# Residue Changes in a Nanobody Against a HicB-Family Antitoxin

The target is a HicB-family antitoxin of a type II toxin-antitoxin system from *Paenibacillus*; the sequence shown may be one domain of it. In such systems the antitoxin neutralizes a partner toxin.

Target sequence: MQDIKFQVLFEIDQSEKNVTAYIPALRLGAKGDTIEEARENALDLIEMEYEAALSQGRQIPQHTAFMEVLTMPAKKTINI

The binder is a nanobody, a single antibody domain that reaches its target mainly through three variable loops, CDR1 to CDR3.

Starting binder sequence: QVKLEESGGGLVQAGGSLRLSCAASGRTSSILVMGWFRQTPGKERELVAAIRLSSGSGHYADSVKGRFTISRDNAKSTVYLQMNSLKPEDTAVYYCAARDAVTKRLYWGPGTQVTVSS

Folding the sequences together gives this model.
């Protein structure tokens, strides 16, 4: 069997001390206290949506996002 | 077999609130995740929110994050969707869904209409 892959963006929120897992193809987000918990919760969303798509005969988009590093010159800010 | 029955839909003005309920009955022992989908005419159903029943951890689509809260009462085998700050764009039929962790089958309720007027 071929595995199905989804892109997931994990973000660590230092102020709230949690982790978010965002799934661009589905526009769904999950949270957890750890990366592992956030991943597990994101898989719940993925599995829900996948089964719904199968039952309705529709496809789920894949590879809907990419990451890129952009560079800009830094400025100095002078506070008086 | 699992049966789902939604309630709480209706007509509300923009900025208002509604609370949907979904009672699950039947062979629920392998149902670990439940959620709410919504559908407008001519569009596909979209997942709005889901909850892991064991932890009560709720998760949301971008379009409703911060306005909707999913919760559960395991003693009543019931899941709720609290919908606040409703917008006309939230108008849809809302379907409760439950995923069987063993069979992978998704069970659906019959749906409840939510209409948000301006």
């Amino acid at each position: 069997m071929q595995d199905i892959k989804f892109q997931v963006l994990f973000e660590i929120d230092q102020s709230e001390k949690n982790v978010t897992a965002y799934i661009p193809a589905l526009r769904l987000g999950a949270k957890g206290d750890t990366i592992e918990e956030a991943r597990e919760n994101a898989l719940d969303l993925i599995e829900m949506e996948y089964e719904a798509a199968l039952s309705q005969g529709r496809q789920i988009p894949q590879h809907t996002a990419f990451m890129e590093v952009l560079t800009m010159p830094a400025k100095k800010t002078i506070n008086i | 077999q699992v049966k789902l029955e939604e309630s709480g839909g209706g007509l509300v003005q923009a900025g208002g609130s509604l609370r949907l309920s979904c009672a699950a009955s039947g062979r629920t022992s392998s149902i670990l995740v439940m959620g709410w989908f919504r559908q407008t005419p001519g569009k596909e159903r979209e997942l709005v929110a889901a909850i892991r029943l064991s932890s009560g951890s709720g998760h949301y689509a971008d379009s409703v994050k911060g306005r909707f809260t999913i919760s559960r009462d395991n003693a009543k085998s019931t899941v709720y969707l609290q919908m606040n700050s409703l917008k006309p764009e939230d108008t849809a039929v809302y379907y409760c869904a439950a995923r069987d962790a063993v069979t992978k089958r998704l069970y659906w309720g019959p749906g409840t209409q939510v209409t948000v007027s301006s």

Residues are numbered sequentially along each chain, not by an antibody scheme. The site on the target combines a helix with a neighboring strand. The helix presents acidic residues (E40, D44, E47, E49, E51) interspersed with the nonpolar L45, M48 and A52. The strand runs through R27, L28, G29, A30 and K31, with Y22 on another strand and R58 in a loop nearby.

All structures and binding effects described here are computed predictions; none has been measured. Each step tests one change on the baseline, the best design so far, and the change is kept only if predicted binding improves.

## 1. L106I

This step replaces the binder's L106, in CDR3, with isoleucine. The verdict on L106I is reduced binding, as predicted, and the baseline stays as it is. In the baseline, L106 packs against E51 and A52 of the target helix. I106 keeps both contacts and adds M48, while the binder's L47 also gains M48. Elsewhere, the salt bridge between the binder's E44 and the target's R58 disappears. That lost charge pairing may contribute to the deficit, since the contacts at position 106 itself do not account for it.

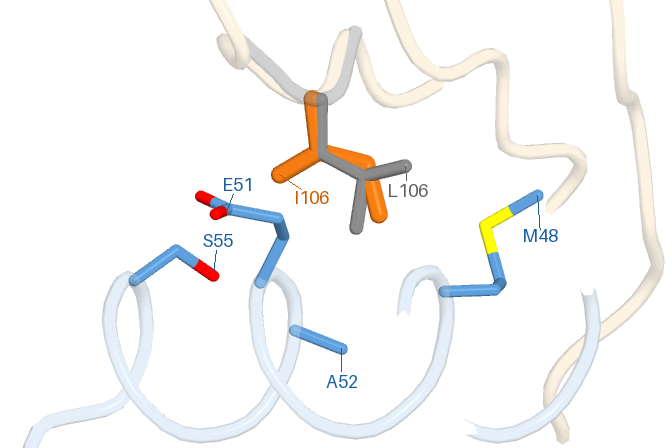
Close-up of L106I, with the old side chain in gray, the new one in orange and target residues M48, E51, A52 and S55 in blue. In every panel, a dashed line is a polar contact in that particular model; a bond that most other predictions lack is treated as absent in the text.

## 2. G35S

Here the binder's G35, in CDR1, becomes serine. Scored by prediction, G35S earns the verdict of a large loss, so glycine remains. G35 has only a marginal contact with the target's M48. With serine in place, the model no longer settles on a reliable placement of the binder, and no replacement contacts can be read. Glycine has no side chain beyond a hydrogen, so the likeliest problem is the added bulk.

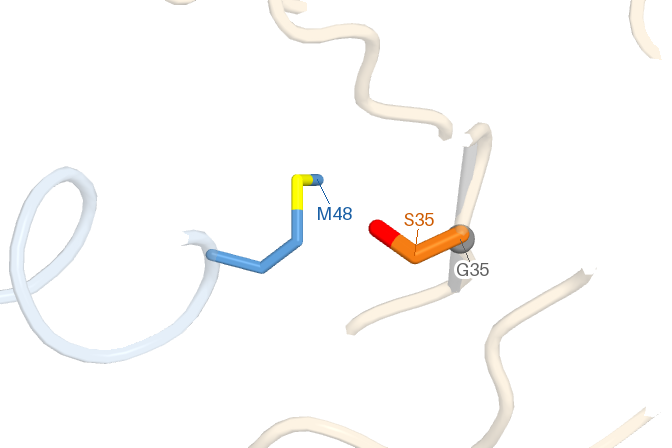
Close-up of G35S, with target residue M48 drawn.

## 3. R99K

The binder's R99, in CDR3, is exchanged for lysine. I'd call R99K a predicted winner for binding the target, and it enters the baseline. R99 packs on E47 and M48 and forms a salt bridge with E47. K99 keeps the salt bridge, adds one with D44 and still packs on M48, though the binder's V33 loses its own contact with M48. Both side chains are positively charged, which suits this acidic helix; the second salt bridge may explain lysine's advantage.

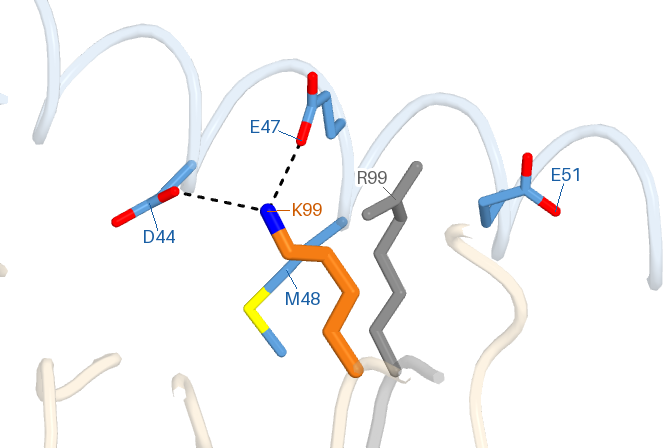
Close-up of R99K, with target residues D44, E47, M48 and E51 drawn.

## 4. H59V

This step puts valine in place of the binder's H59, in CDR2. The predicted outcome of H59V is that it strongly destabilizes the complex with the target; the baseline keeps histidine. H59 packs against A30, K31, N41 and L45, bridging strand and helix, and its side chain hydrogen-bonds to the backbone of K31. The valine variant yields no dependable arrangement to compare. Valine is nonpolar and cannot make that hydrogen bond, which plausibly accounts for much of the loss.

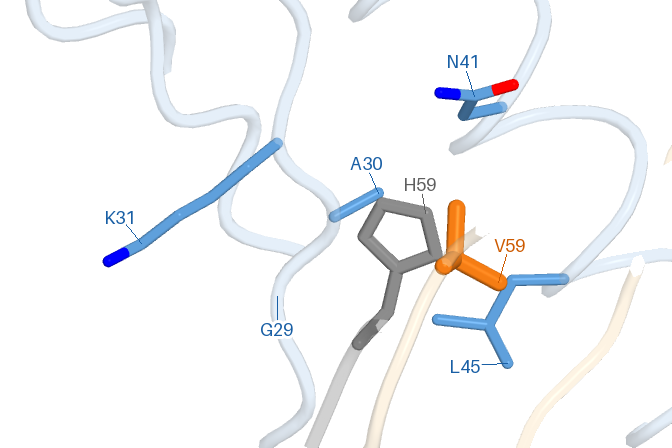
Close-up of H59V, with target residues G29, A30, K31, N41 and L45 drawn.

## 5. G35D

Position 35 in the binder's CDR1 is now changed from glycine to aspartate. For the entry G35D, the predicted effect is highly unfavorable for binding, and G35 stays. The baseline glycine merely grazes M48 on the target, and the aspartate variant gives no trustworthy pose. As with serine, added size is the simplest explanation; a negative charge near an acidic helix could make matters worse.

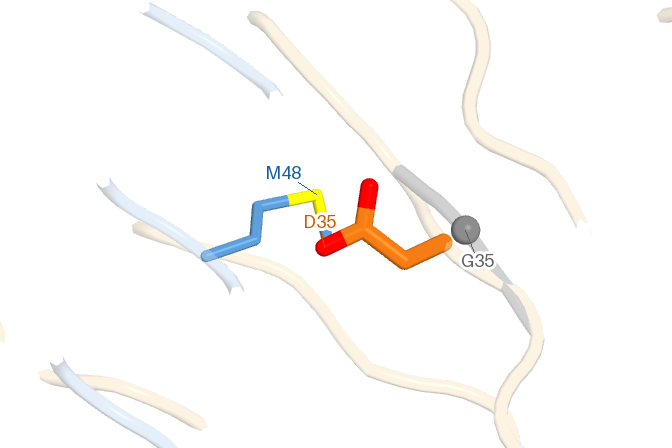
Close-up of G35D, the variant laid onto the earlier design's pose, with target residue M48 drawn.

## 6. K99Y

The lysine now at position 99 of the binder's CDR3 is replaced by tyrosine. K99Y makes predicted binding much weaker, and K99 is retained. Lysine's salt bridges with D44 and E47 vanish, as does its packing on M48. Y99 instead packs on L28 and L45 and hydrogen-bonds to the backbone of G29, and the whole binder shifts. V33 regains M48, but L47 loses L45, Y60 loses its backbone pairing with G29, and D62 loses its hydrogen bond to Y22. Tyrosine is aromatic but uncharged, so its new contacts probably do not repay the lost charge pairing.

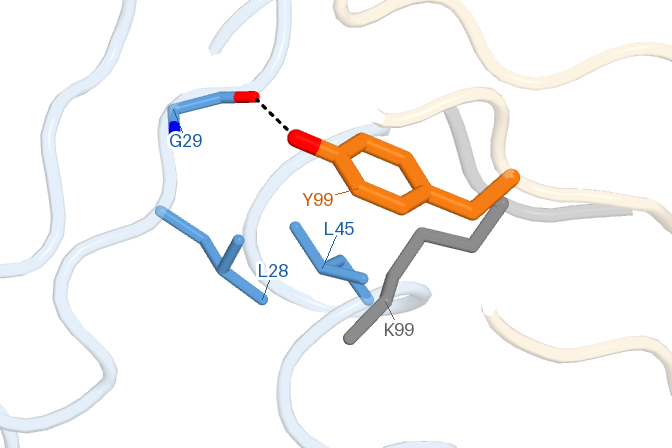
Close-up of K99Y, the old binder laid onto the new pose, with target residues L28, G29 and L45 drawn.

## 7. K104R

The binder's K104, also in CDR3, becomes arginine. The verdict on K104R is reduced binding, again by prediction, and lysine stays in the baseline. K104 packs on E47 and E51 and forms a salt bridge with E47. R104 retains only a slight contact with E51. Nearby, K99 loses its salt bridge with D44 and its packing on M48, although V33 gains M48. The charge is the same in both residues, so the larger arginine head group may simply fit less well here.

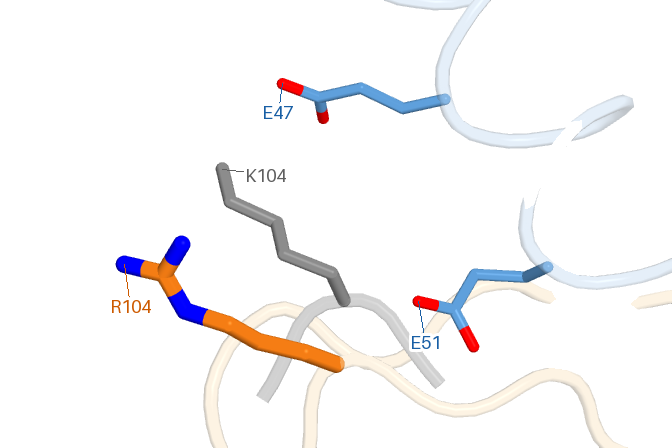
Close-up of K104R, with target residues E47 and E51 drawn.

## 8. A97Y

This step changes the binder's A97, at the start of CDR3, to tyrosine. Scored by prediction, A97Y receives the verdict of a large loss, and alanine is kept. A97 makes only a minor contact with M48 of the target. The tyrosine variant leaves the binder without a well-defined position. A large aromatic ring in place of a methyl group is probably too bulky for this spot.

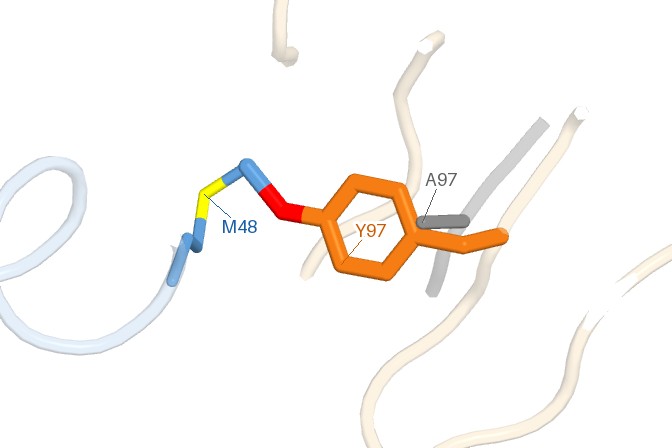
Close-up of A97Y, with target residue M48 drawn.

## 9. R105K

The binder's R105, in CDR3, is exchanged for lysine. I'd call R105K neutral for binding the target, as far as the prediction can tell, and the baseline keeps arginine. Either residue comes only marginally close to E51. Both carry a positive charge, and with so little contact at stake, the near-equal result is unsurprising.

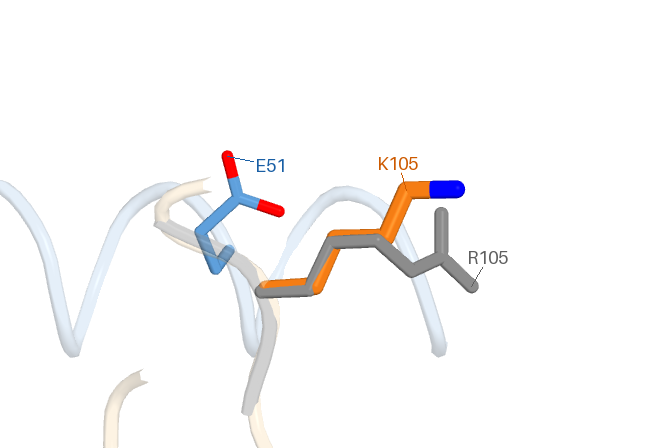
Close-up of R105K, with target residue E51 drawn.

## 10. K99I

Position 99 in the binder's CDR3 is tested again, this time from lysine to isoleucine. The predicted outcome of K99I is that it severely destabilizes the complex with the target; K99 remains. The baseline lysine holds salt bridges with D44 and E47 and packs on M48. No convincing pose emerges for isoleucine. Being uncharged, it cannot form either salt bridge, a deficiency it shares with tyrosine at this position.

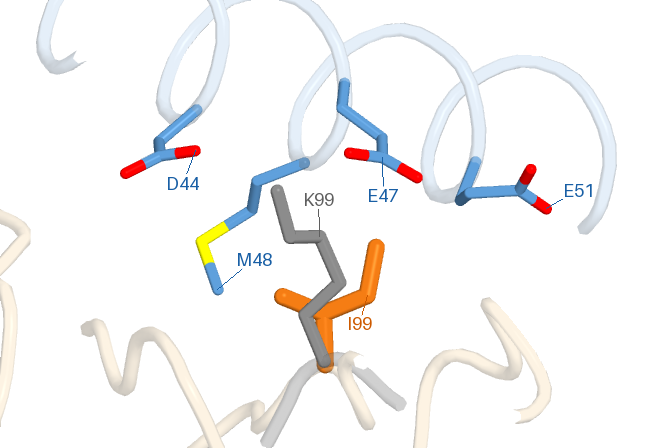
Close-up of K99I, with target residues D44, E47, M48 and E51 drawn.

## 11. G35T

The binder's G35, in CDR1, is changed to threonine. For the entry G35T, the predicted effect is strongly unfavorable for binding, and the baseline is unaltered. Glycine's slight contact with M48 gives way to a model too uncertain to interpret. Threonine, like serine and aspartate, adds a side chain where there was none, which again points to limited room.

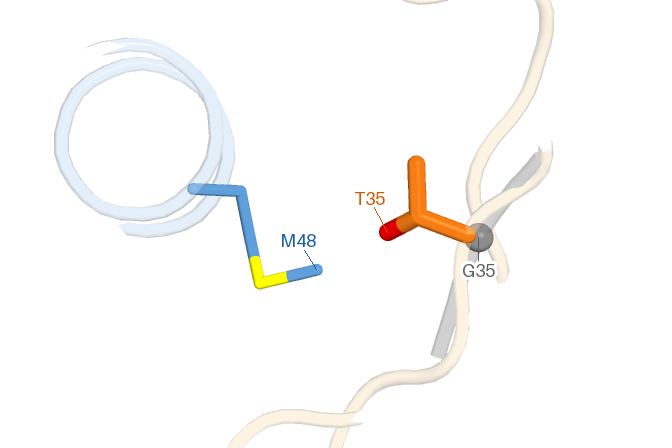
Close-up of G35T, with target residue M48 drawn.

## 12. L106Q

Here the binder's L106, in CDR3, becomes glutamine. L106Q makes predicted binding far weaker, and leucine stays. In the current baseline, L106 packs on M48, E51 and A52. The glutamine variant has no placement firm enough to show what replaces those contacts. A polar side chain is likely a poor substitute for a nonpolar one beside M48 and A52.

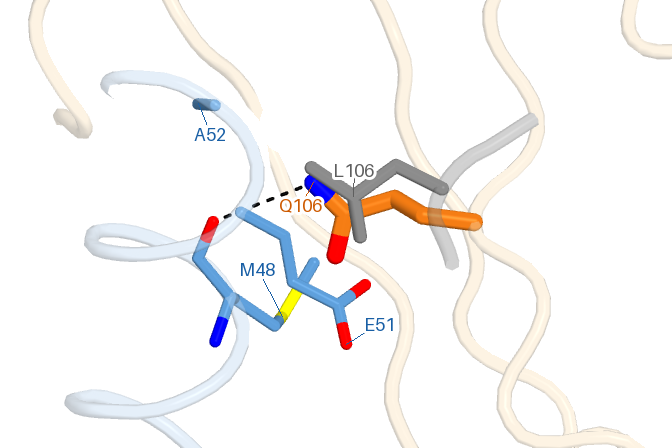
Close-up of L106Q, with target residues M48, E51 and A52 drawn.

## 13. G35Q

Glutamine replaces glycine at position 35 of the binder's CDR1. The verdict on G35Q is greatly reduced binding, in prediction, and G35 is retained. The baseline residue just reaches M48, while the variant's pose cannot be relied on. Glutamine is uncharged and longer than the other replacements tried here, so its failure also fits a site with little space for a side chain.

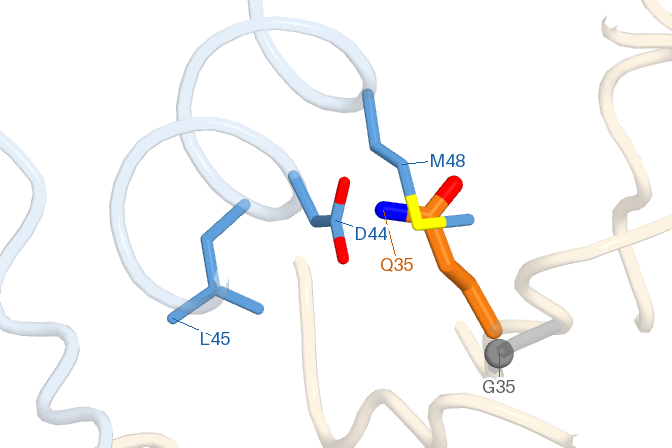
Close-up of G35Q, the variant laid onto the earlier design's pose, with target residues D44, L45 and M48 drawn.

## 14. V33N

The binder's V33, in CDR1, is replaced by asparagine. Scored by prediction, V33N earns the verdict of a gain, and it joins R99K in the baseline. V33 packs on D44; N33 does the same and adds a hydrogen bond to it. The binder's A50 also gains M48. Against this, L47 loses L45, K99 loses its salt bridge with D44, and L106 loses M48. A polar side chain suits a charged neighbor better than valine does, and the new hydrogen bond may outweigh these losses.

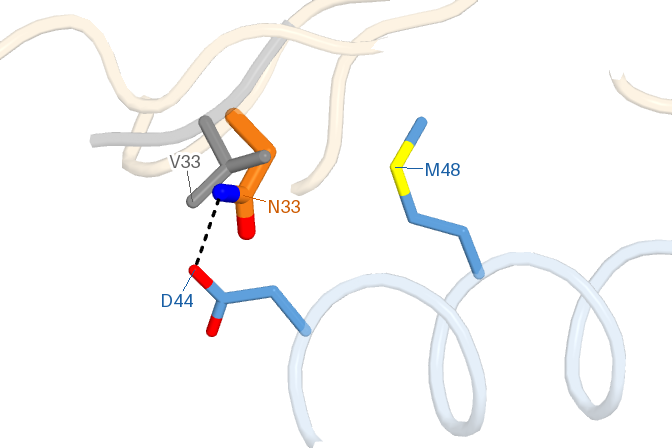
Close-up of V33N, with target residues D44 and M48 drawn.

## 15. L106I

L106I, in the binder's CDR3, is tried again, now on a baseline carrying K99 and N33. I'd call L106I a clear predicted loser for binding the target, and L106 stays. Leucine packs on E51 and A52; isoleucine packs on M48 and E51, giving up A52, and A50 loses M48. The two side chains match in size and polarity, so their different branching may matter. The contacts do not show why the penalty is larger than on the starting design.

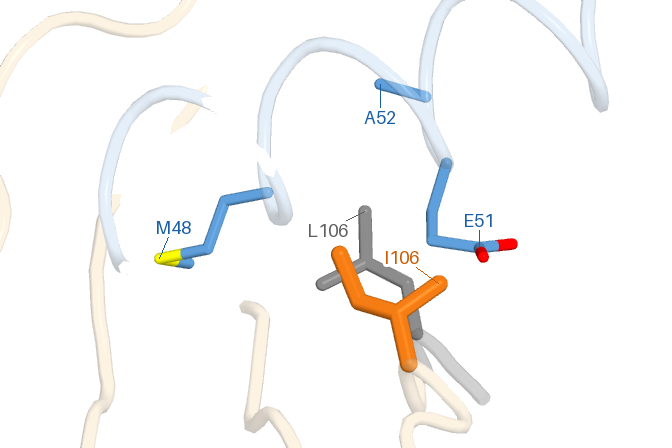
Close-up of L106I, with target residues M48, E51 and A52 drawn.

## 16. A50R

This step changes the binder's A50, in CDR2, to arginine. The predicted outcome of A50R is that it markedly destabilizes the complex with the target, so alanine is kept. A50 packs on M48, and the arginine variant has no pose that can be read with confidence. Positive charge might seem welcome near so many acids, but arginine is far larger than alanine, and its bulk is the likelier obstacle.

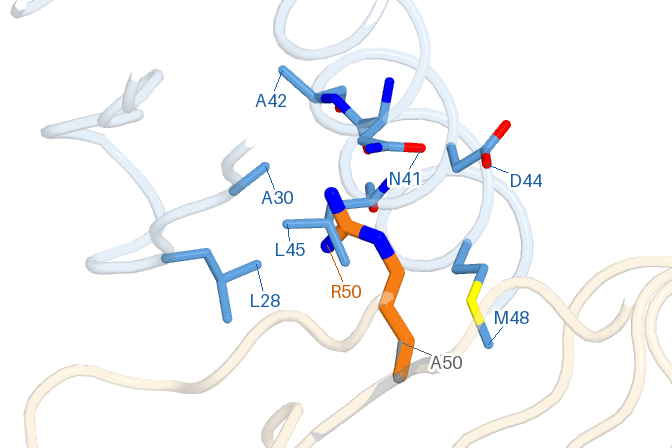
Close-up of A50R, the variant laid onto the earlier design's pose, with target residues L28, A30, N41, A42, D44, L45 and M48 drawn.

## The resulting design

The best design overall is the starting nanobody with R99K and V33N. It is predicted to bind better than the start, through an interface modelled with moderate confidence.

Final binder sequence: QVKLEESGGGLVQAGGSLRLSCAASGRTSSILNMGWFRQTPGKERELVAAIRLSSGSGHYADSVKGRFTISRDNAKSTVYLQMNSLKPEDTAVYYCAAKDAVTKRLYWGPGTQVTVSS

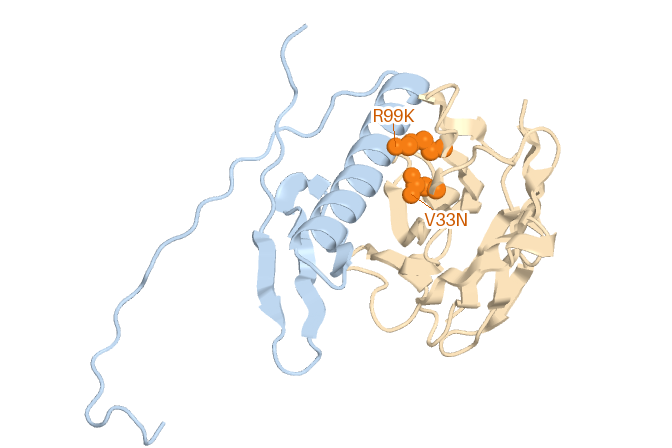
The whole final complex, with the target in pale blue, the binder in pale orange and the side chains that differ from the start as orange spheres.

## What this target wants from a binder

The predictions favor a binder that answers the acidic helix with well-placed polar and positive side chains. At position 99, lysine is preferred to arginine, and uncharged tyrosine and isoleucine fare badly. In the final model K99 pairs with E47 alone, so its bridge to D44 seems helpful rather than essential. At position 33, asparagine is favored over valine, alongside a hydrogen bond to D44. K104 is better left as lysine, while R105 tolerates the swap to lysine.

Position 106 calls for a nonpolar side chain, specifically leucine: isoleucine loses on both baselines and glutamine loses heavily. H59 links strand and helix, and valine is a poor replacement, though it is the only one tested.

Small residues matter too. Position 35 is best kept as glycine, since serine, threonine, aspartate and glutamine all fail. Alanine is likewise favored at 97 and 50, where one large replacement each was tried and lost. Framework residues add further modelled contacts, including E44 with R58 and D62 with Y22 and R27, but no change tests them directly. The main things to avoid are bulk at the tight positions, loss of positive charge at 99, and the assumption that similar residues are interchangeable.